# Editing a minibinder against a DUF86 protein

How can a small protein grip a surface where oily and polar groups lie side by side? That is the problem posed by this site on a DUF86 domain-containing protein from Cytophagales, where helices and loops mix hydrocarbon side chains with amides and charges. Covering hydrocarbon releases water, which helps, but covering a polar group costs energy unless it finds a new partner.

Target sequence: MYNTKNLSYICTMLECIEKIFIYSSNFDNVEDFIWANDQQNYNASWGLLLAIGEESKRLDIALKNEYPQIPWRNIAGMRNFLAHDYRGIDYDLVYEVINNNLPNLKEVLIEMVSKVDYDQSLLRDALDSPYYRHIQYLRNKLHD

Starting binder, 73 residues: MTIREKVEELANADRETAKELFEELMEEFPDEDDAEEIDDELDDEADKNPDFRIRFLPFFWKVAGRIAALRAR

Predicted complex (target, then binder):
Amino acid sequence: MYNTKNLSYICTMLECIEKIFIYSSNFDNVEDFIWANDQQNYNASWGLLLAIGEESKRLDIALKNEYPQIPWRNIAGMRNFLAHDYRGIDYDLVYEVINNNLPNLKEVLIEMVSKVDYDQSLLRDALDSPYYRHIQYLRNKLHD
Amino acid sequence: MTIREKVEELANADRETAKELFEELMEEFPDEDDAEEIDDELDDEADKNPDFRIRFLPFFWKVAGRIAALRAR
Repeated sequence: MYNTKNLSYICTMLECIEKIFIYSSNFDNVEDFIWANDQQNYNASWGLLLAIGEESKRLDIALKNEYPQIPWRNIAGMRNFLAHDYRGIDYDLVYEVINNNLPNLKEVLIEMVSKVDYDQSLLRDALDSPYYRHIQYLRNKLHD
Repeated sequence: MTIREKVEELANADRETAKELFEELMEEFPDEDDAEEIDDELDDEADKNPDFRIRFLPFFWKVAGRIAALRAR
């Protein structure tokens, strides 16, 4: 069982993923997603992708090594995308990552919760907070 | 062509051509040792140019998936 601190990192990444899905889910194509609401949906999704990358660095290396099907190093490197060429952003690439890759990461993160040693009250308190509004399905991990 | 030469061609191609070259590369070199070499060569290109770290992300995902599948029993 991995240290309790990993629960916070996992929950934060899951919430970010769920928000991205909310912000991107009502569009039939990349163009509509990118330009909706003066790019508000896209910009928020972009910031959340970076947050996912940064948070993933905090996960215990041994825990990540149990899920080698996830390219953890390359996810952590997503911030370099903004630093190098935001003007040349491949919108189709961003949309592909959201629609095809994030679902796989979500499933792995949900499984990871079962490998972390945490007090039941810690998870319950987190899920009761407004910061984790969109990951309520984790209540299935609580034992009454 | 070697895996390295294919990855270098991939890095110099536009997005759609790079996807085609990557699929050809994965078909031509299907073994676990091949997948590990493909991952290493993609990583080497991404170390040279950080923009490739994100541009290659779907390729890294597919290679990681193949390696994990080939190692699984």

All structures and binding effects described here are computed, and none has been measured. In each round a script makes one edit to the template, meaning the best design so far, and the variant is compared with it. The starting binder has no reliably predicted position on the target.

## Round 1: D47P

Q: Asp47, in the binder's third helix, has no known partner while the pose is uncertain. What does proline do here?

A: D47P is predicted to diminish binding and is dropped. The pose remains unresolved, so contacts offer no explanation, although proline often disrupts helices because it lacks a backbone NH.

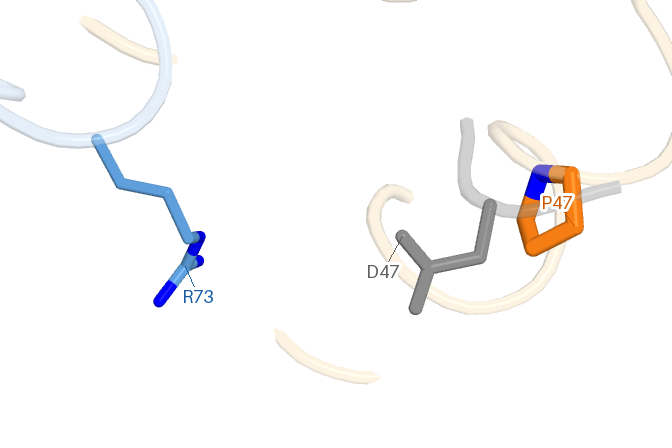
D47P near the target's Arg73, with the old side chain in gray, the new one in orange and target residues in blue. The close-ups each come from a single predicted structure, whose polar contacts are dashed; some don't hold up in repeat predictions, and the text doesn't count them.

## Round 2: R15K

Q: Arg15 sits in the binder's second helix, also without assignable contacts. How does lysine, another positive residue, compare?

A: The variant is a poorer predicted binder and is set aside. It has no dependable placement either, leaving the cause unknown.

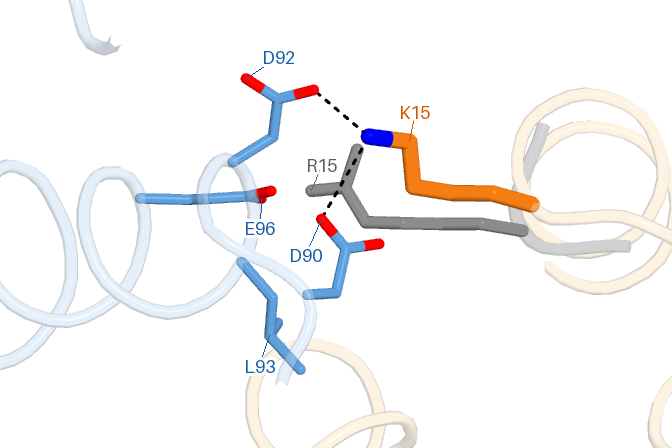
R15K with the target's Asp90, Asp92, Leu93 and Glu96.

## Round 3: L57F

Q: What Leu57 touches from the binder's fourth helix is still unclear. What happens when it becomes an aromatic ring?

A: Predicted binding diminishes, so leucine stays. Phenylalanine is bulkier, but without a trustworthy pose we cannot tell whether size is responsible.

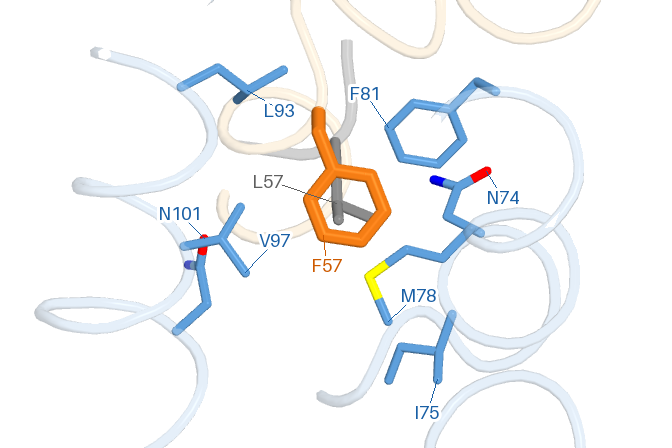
L57F with target residues including Asn74, Ile75, Met78 and Val97.

## Round 4: A64S

Q: Ala64, further along the fourth helix, has no established neighbour on the target. What does adding a hydroxyl do?

A: Predicted binding is essentially unchanged, and the template stands. The serine variant is not placed with any certainty either.

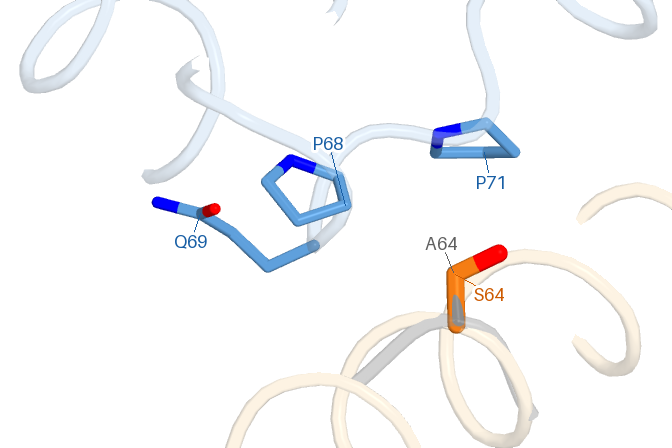
A64S with the target's Pro68, Gln69 and Pro71.

## Round 5: D43Q

Q: The contacts of Asp43, in the binder's third helix, are likewise undefined. How does a longer, neutral amide fare?

A: D43Q gives a poorer predicted binder and is discarded. It removes a negative charge, but the model is too uncertain to show what that charge might meet.

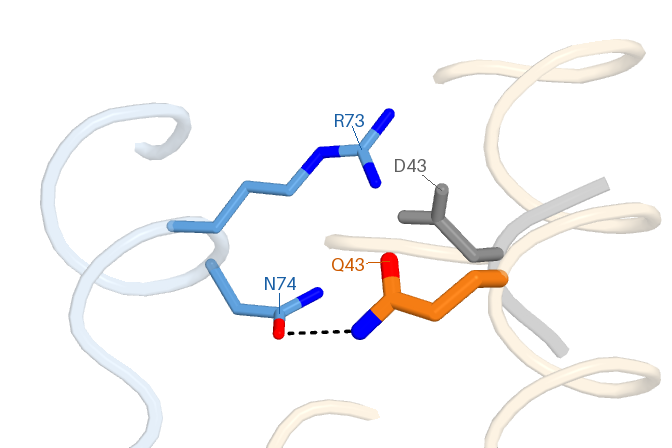
D43Q with the target's Arg73 and Asn74.

## Round 6: R53N

Q: Arg53 lies early in the binder's fourth helix, with no identifiable partner. What follows from exchanging its long, charged side chain for a short amide?

A: The edit is predicted to boost binding, and it enters the template. A credible pose now emerges, with Asn53 resting against the target's Gly77. Glycine has no side chain, so a short residue may let the helices approach closely. Removing a positive charge near the target's Arg73 could also help.

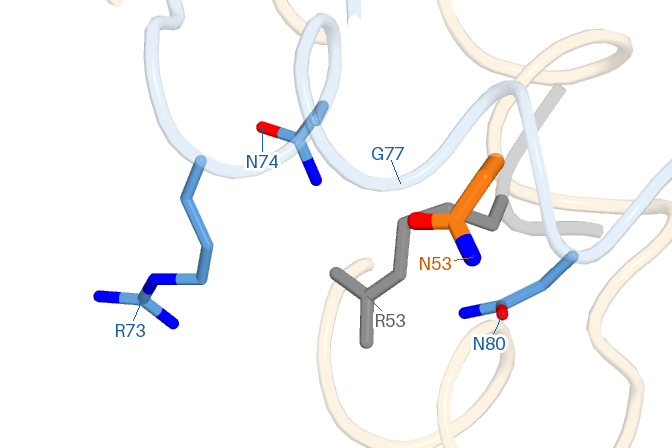
R53N with the target's Arg73, Asn74, Gly77 and Asn80.

## Round 7: A64I

Q: In the new template, the binder's Ala64 touches Gln69 in a target loop. What is the effect of isoleucine?

A: This variant is a much poorer predicted binder and is rejected. The pose becomes uncertain again. Isoleucine branches right next to the backbone, and that bulk may fit badly against the loop.

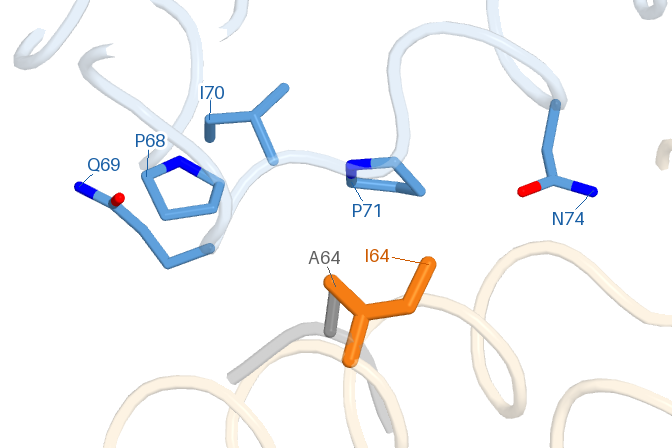
A64I beside the target's Pro68, Gln69, Ile70 and Pro71.

## Round 8: L57F

Q: The binder's Leu57 now lies against the target's Asn74 and Val97. How does phenylalanine fare with Asn53 present?

A: As before, L57F is predicted to diminish binding, and leucine is retained. The variant loses its well-defined placement, perhaps because a rigid ring cannot settle into the space leucine occupies.

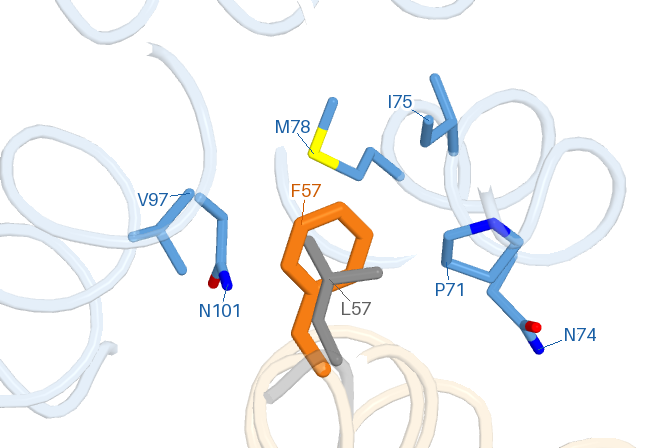
L57F among the target's Asn74, Ile75, Met78 and Val97.

## Round 9: I54F

Q: Ile54, in the binder's fourth helix, contacts the target's Met78, Phe81 and Leu93. What does phenylalanine do in this position?

A: It is predicted to boost binding greatly, and the variant becomes the template. Phe54 keeps those neighbours and also reaches the target's Val94 and Val97. Nearby, the binder's Asn53 now leans on the target's Asn74 and hydrogen-bonds to its backbone. The ring probably fills a hydrophobic hollow that isoleucine only partly occupies.

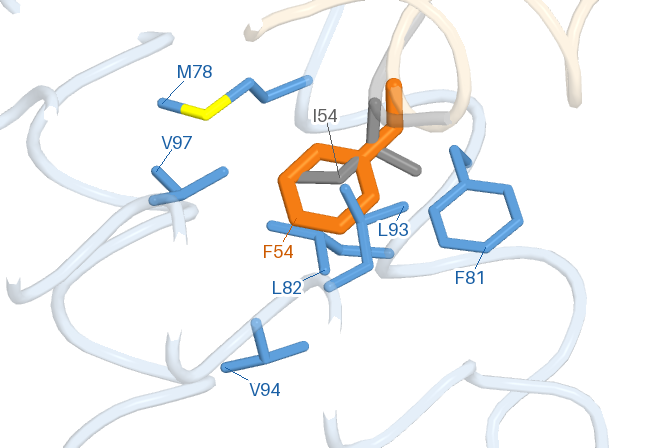
I54F among the target's Met78, Phe81, Leu82, Leu93, Val94 and Val97.

## Round 10: L57I

Q: With Phe54 in place, the binder's Leu57 meets the target's Asn74, Met78 and Val97. How does its isomer isoleucine compare?

A: L57I makes a poorer predicted binder and is not kept. Ile57 holds on to Asn74 and Val97 but misses Met78. Elsewhere, the binder's Asp43 and Pro50 gain contact with the target's Arg73 and Asn80 respectively, and the binder's Asp51 no longer lies close to the like-charged target Asp85. These shifts evidently do not compensate. Since phenylalanine also falls short here, leucine's particular shape seems to matter more than oiliness alone.

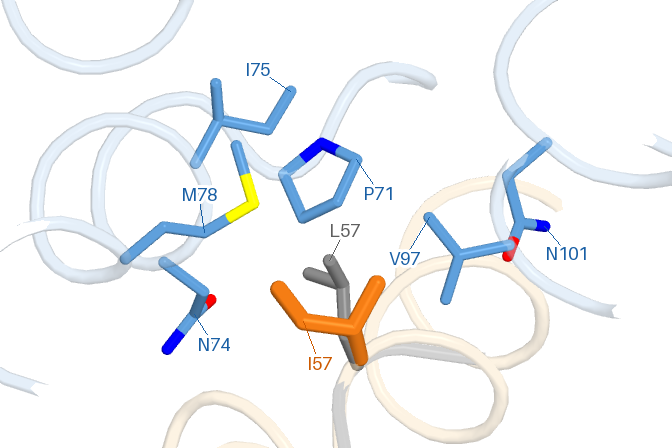
L57I among the target's Asn74, Ile75, Met78 and Val97.

## Round 11: R15F

Q: The binder's Arg15 lies against the target's Asp92 and Leu93 and forms a salt bridge with Glu96. What happens when phenylalanine takes its place?

A: The result is a better predicted binder, which takes over as the template. Phe15 covers the target's Asp90, Asp92, Leu93 and Glu96, and forms a backbone hydrogen bond with Asp90.

There are apparent costs. The salt bridge goes, and the binder's Glu16 comes near the target's Asp92, a like charge. The binder's Asn53 loses its bond to the target's Asn74 backbone, while its Ala64 and Ala68 lose contact with the target's Pro71 and Pro68 respectively. Ring packing and the new hydrogen bond plausibly outweigh these losses. Lysine's earlier result, though obtained without a settled pose, also suggests that positive charge alone is not enough here.

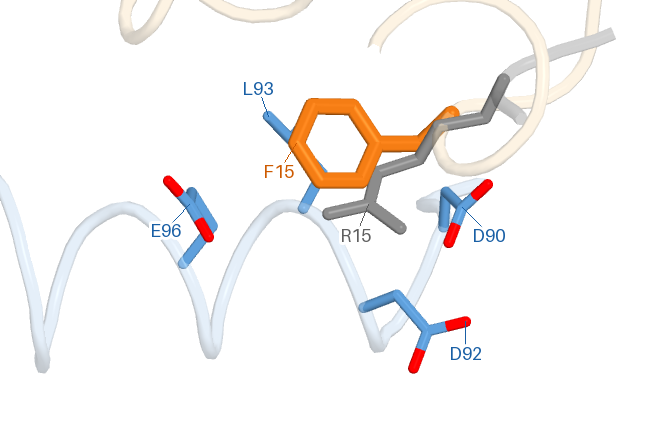
R15F against the target's Asp90, Asp92, Leu93 and Glu96.

## Round 12: D14P

Q: Asp14, in the loop before the binder's second helix, only grazes the target's Asp90. What does proline do here?

A: D14P leaves predicted binding about where it is and is not adopted. Pro14 brushes Asp90 just as lightly, and the binder's Ala68 regains contact with the target's Pro68. A loop at the rim of the interface probably accommodates proline more readily than a helix does.

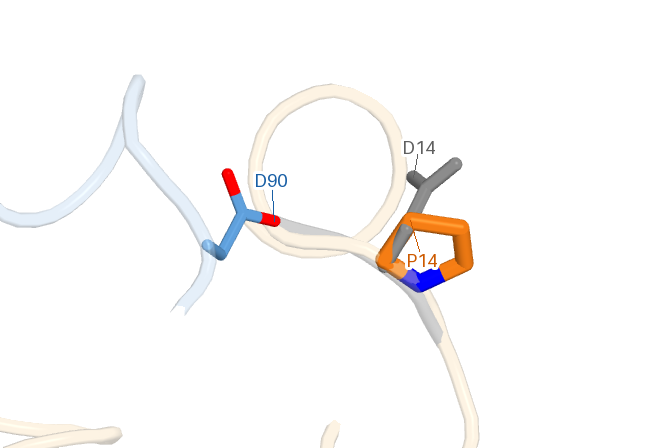
D14P near the target's Asp90.

## Round 13: D51R

Q: Asp51, at the start of the binder's fourth helix, rests on the target's Phe81. What comes of reversing its charge?

A: The reversal is predicted to diminish binding, so aspartate stays. Arg51 still touches Phe81 but forms no salt bridge with the target's nearby Asp85. The binder's Asn53 recovers its bond to the target's Asn74 backbone, and its Ala68 touches the target's Pro68. However, the salt bridge between binder Asp47 and target Arg73 is lost, which may account for the decline.

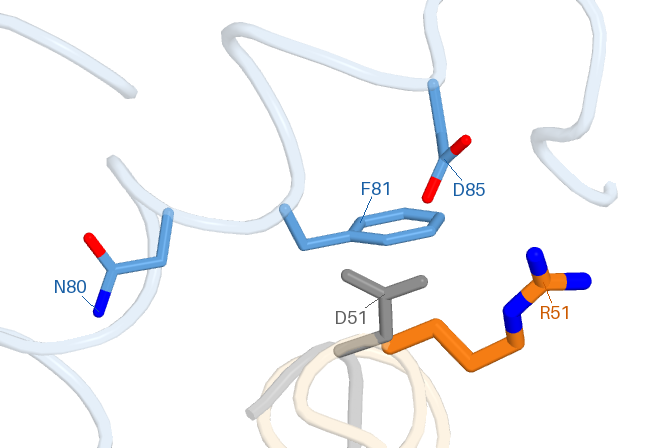
D51R with the target's Asn80, Phe81 and Asp85.

## Round 14: E23S

Q: Glu23, in the binder's second helix, makes no lasting contact with the target. How does the smaller, neutral serine fare?

A: Predicted binding holds about level, and the template keeps glutamate. Ser23 also has no consistent partner, so the position appears to lie outside the interface.

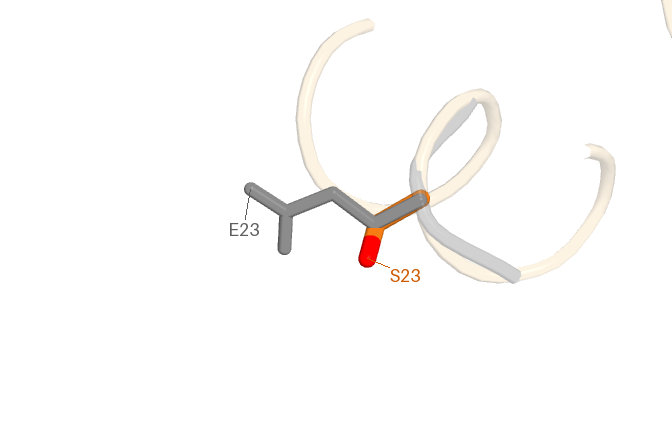
E23S, with no target residue near enough to be drawn.

## Round 15: W61V

Q: Trp61, in the binder's fourth helix, lies against the target's Ile70, Pro71, Ile75, Asn101 and Leu105 and hydrogen-bonds to Asn104. What does valine do here?

A: W61V is predicted to diminish binding sharply and is discarded. Val61 reaches only Pro71 and Asn101. It is hydrophobic, but it seems too small to span this patch, and its side chain cannot form a hydrogen bond.

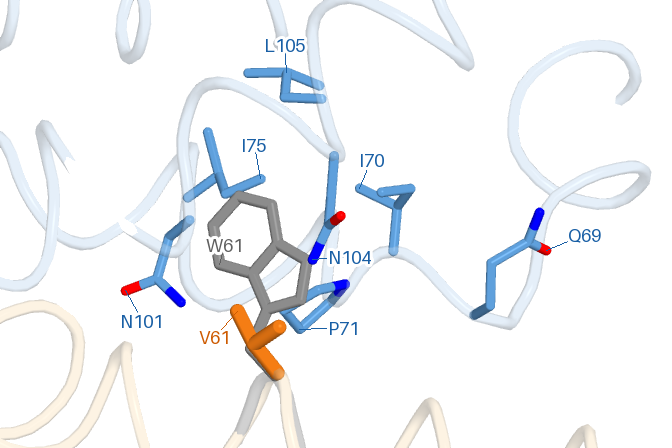
W61V with the target's Ile70, Pro71, Ile75, Asn101, Asn104 and Leu105.

## Round 16: A64N

Q: The binder's Ala64 still touches the target's Gln69. How does asparagine compare?

A: The variant is neither a clearly better nor a clearly poorer predicted binder, so alanine remains. Asn64 keeps the same contact. Taken with the serine and isoleucine results, this suggests that modest polar groups are tolerated here, while oily bulk branching beside the backbone is not.

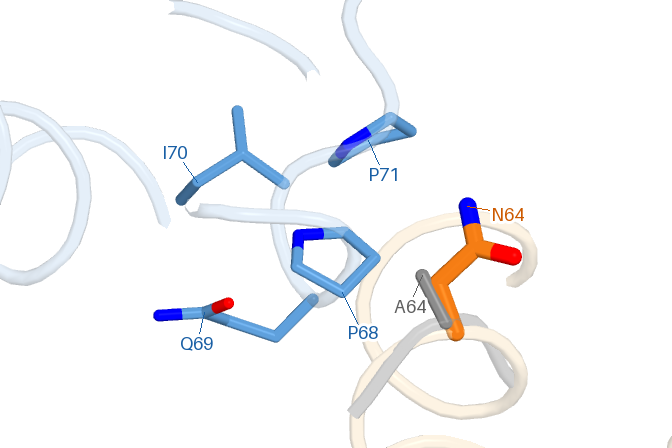
A64N beside the target's Pro68, Gln69, Ile70 and Pro71.

## Round 17: W61H

Q: The binder's Trp61 spans the target's Ile70, Pro71, Ile75, Asn101 and Leu105 while bonding to Asn104. What happens with histidine, another ring that can donate a hydrogen bond?

A: A far poorer predicted binder results, and tryptophan is retained. The variant has no reliable pose from which to read contacts. Together with valine, it suggests that neither a small ring nor a small hydrophobic group can replace the broad indole of tryptophan.

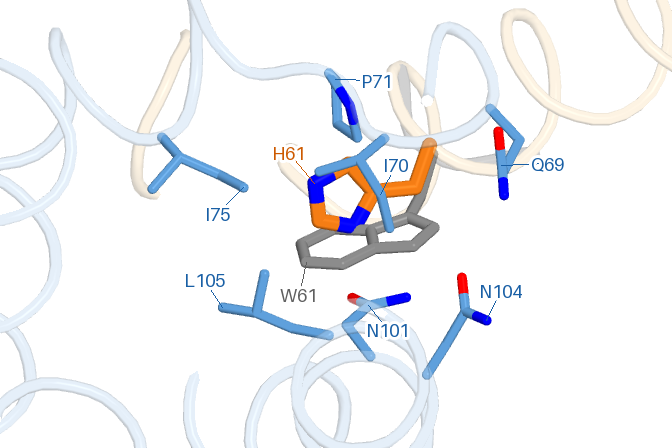
W61H overlaid on the template's pose, with target residues including Ile70, Pro71, Ile75, Asn104 and Leu105.

## The resulting design

The best design overall carries R53N, I54F and R15F. It is a far better predicted binder than the start, and its interface is modelled with confidence.

Final sequence: MTIREKVEELANADFETAKELFEELMEEFPDEDDAEEIDDELDDEADKNPDFNFRFLPFFWKVAGRIAALRAR

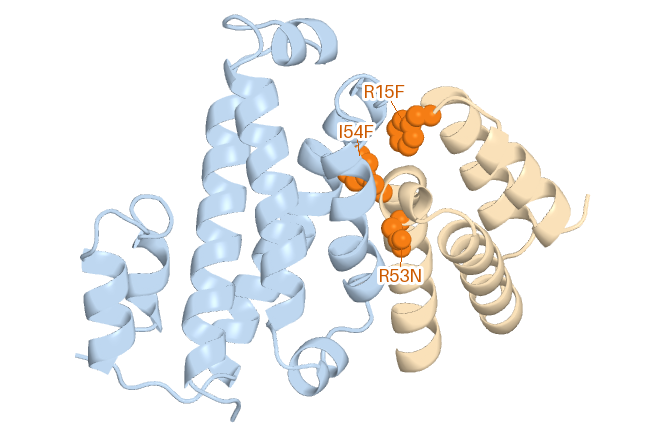
The whole final complex, with the target in pale blue, the binder in pale orange and the side chains that differ from the start as orange spheres.

## What this target wants from a binder

The predictions favor a helix that presents large aromatic side chains at binder positions 54 and 61. Phe54 sits among the target's Met78, Phe81, Leu82, Leu93, Val94 and Val97. Trp61 covers the target's Ile70, Pro71, Ile75 and Leu105 and bonds to Asn104. Between them, position 57 does best with leucine, near the target's Asn74 and Val97. The short amide of Asn53 suits the surface at the target's Gly77 and Asn74. From the second helix, Phe15 is preferred over arginine against the target's Leu93 and its acidic neighbours.

Charged residues appear to support this core. The binder's Asp43 and Asp47 form modelled salt bridges with the target's Arg73, although edits to them are tested only before a pose emerges. The binder's Lys19 pairs with the target's Glu96, and its Arg55, Pro58 and Phe60 add packing, but none of these is varied.

The predictions argue against shrinking Trp61, putting phenylalanine or isoleucine at 57, placing isoleucine at 64 and reversing the charge at 51. Binder positions 14 and 23 look tolerant of the edits tried. Above all, the models favor side chains whose size and shape match each patch of the target, since phenylalanine is predicted to help greatly at 54 and to hurt just one helical turn away at 57.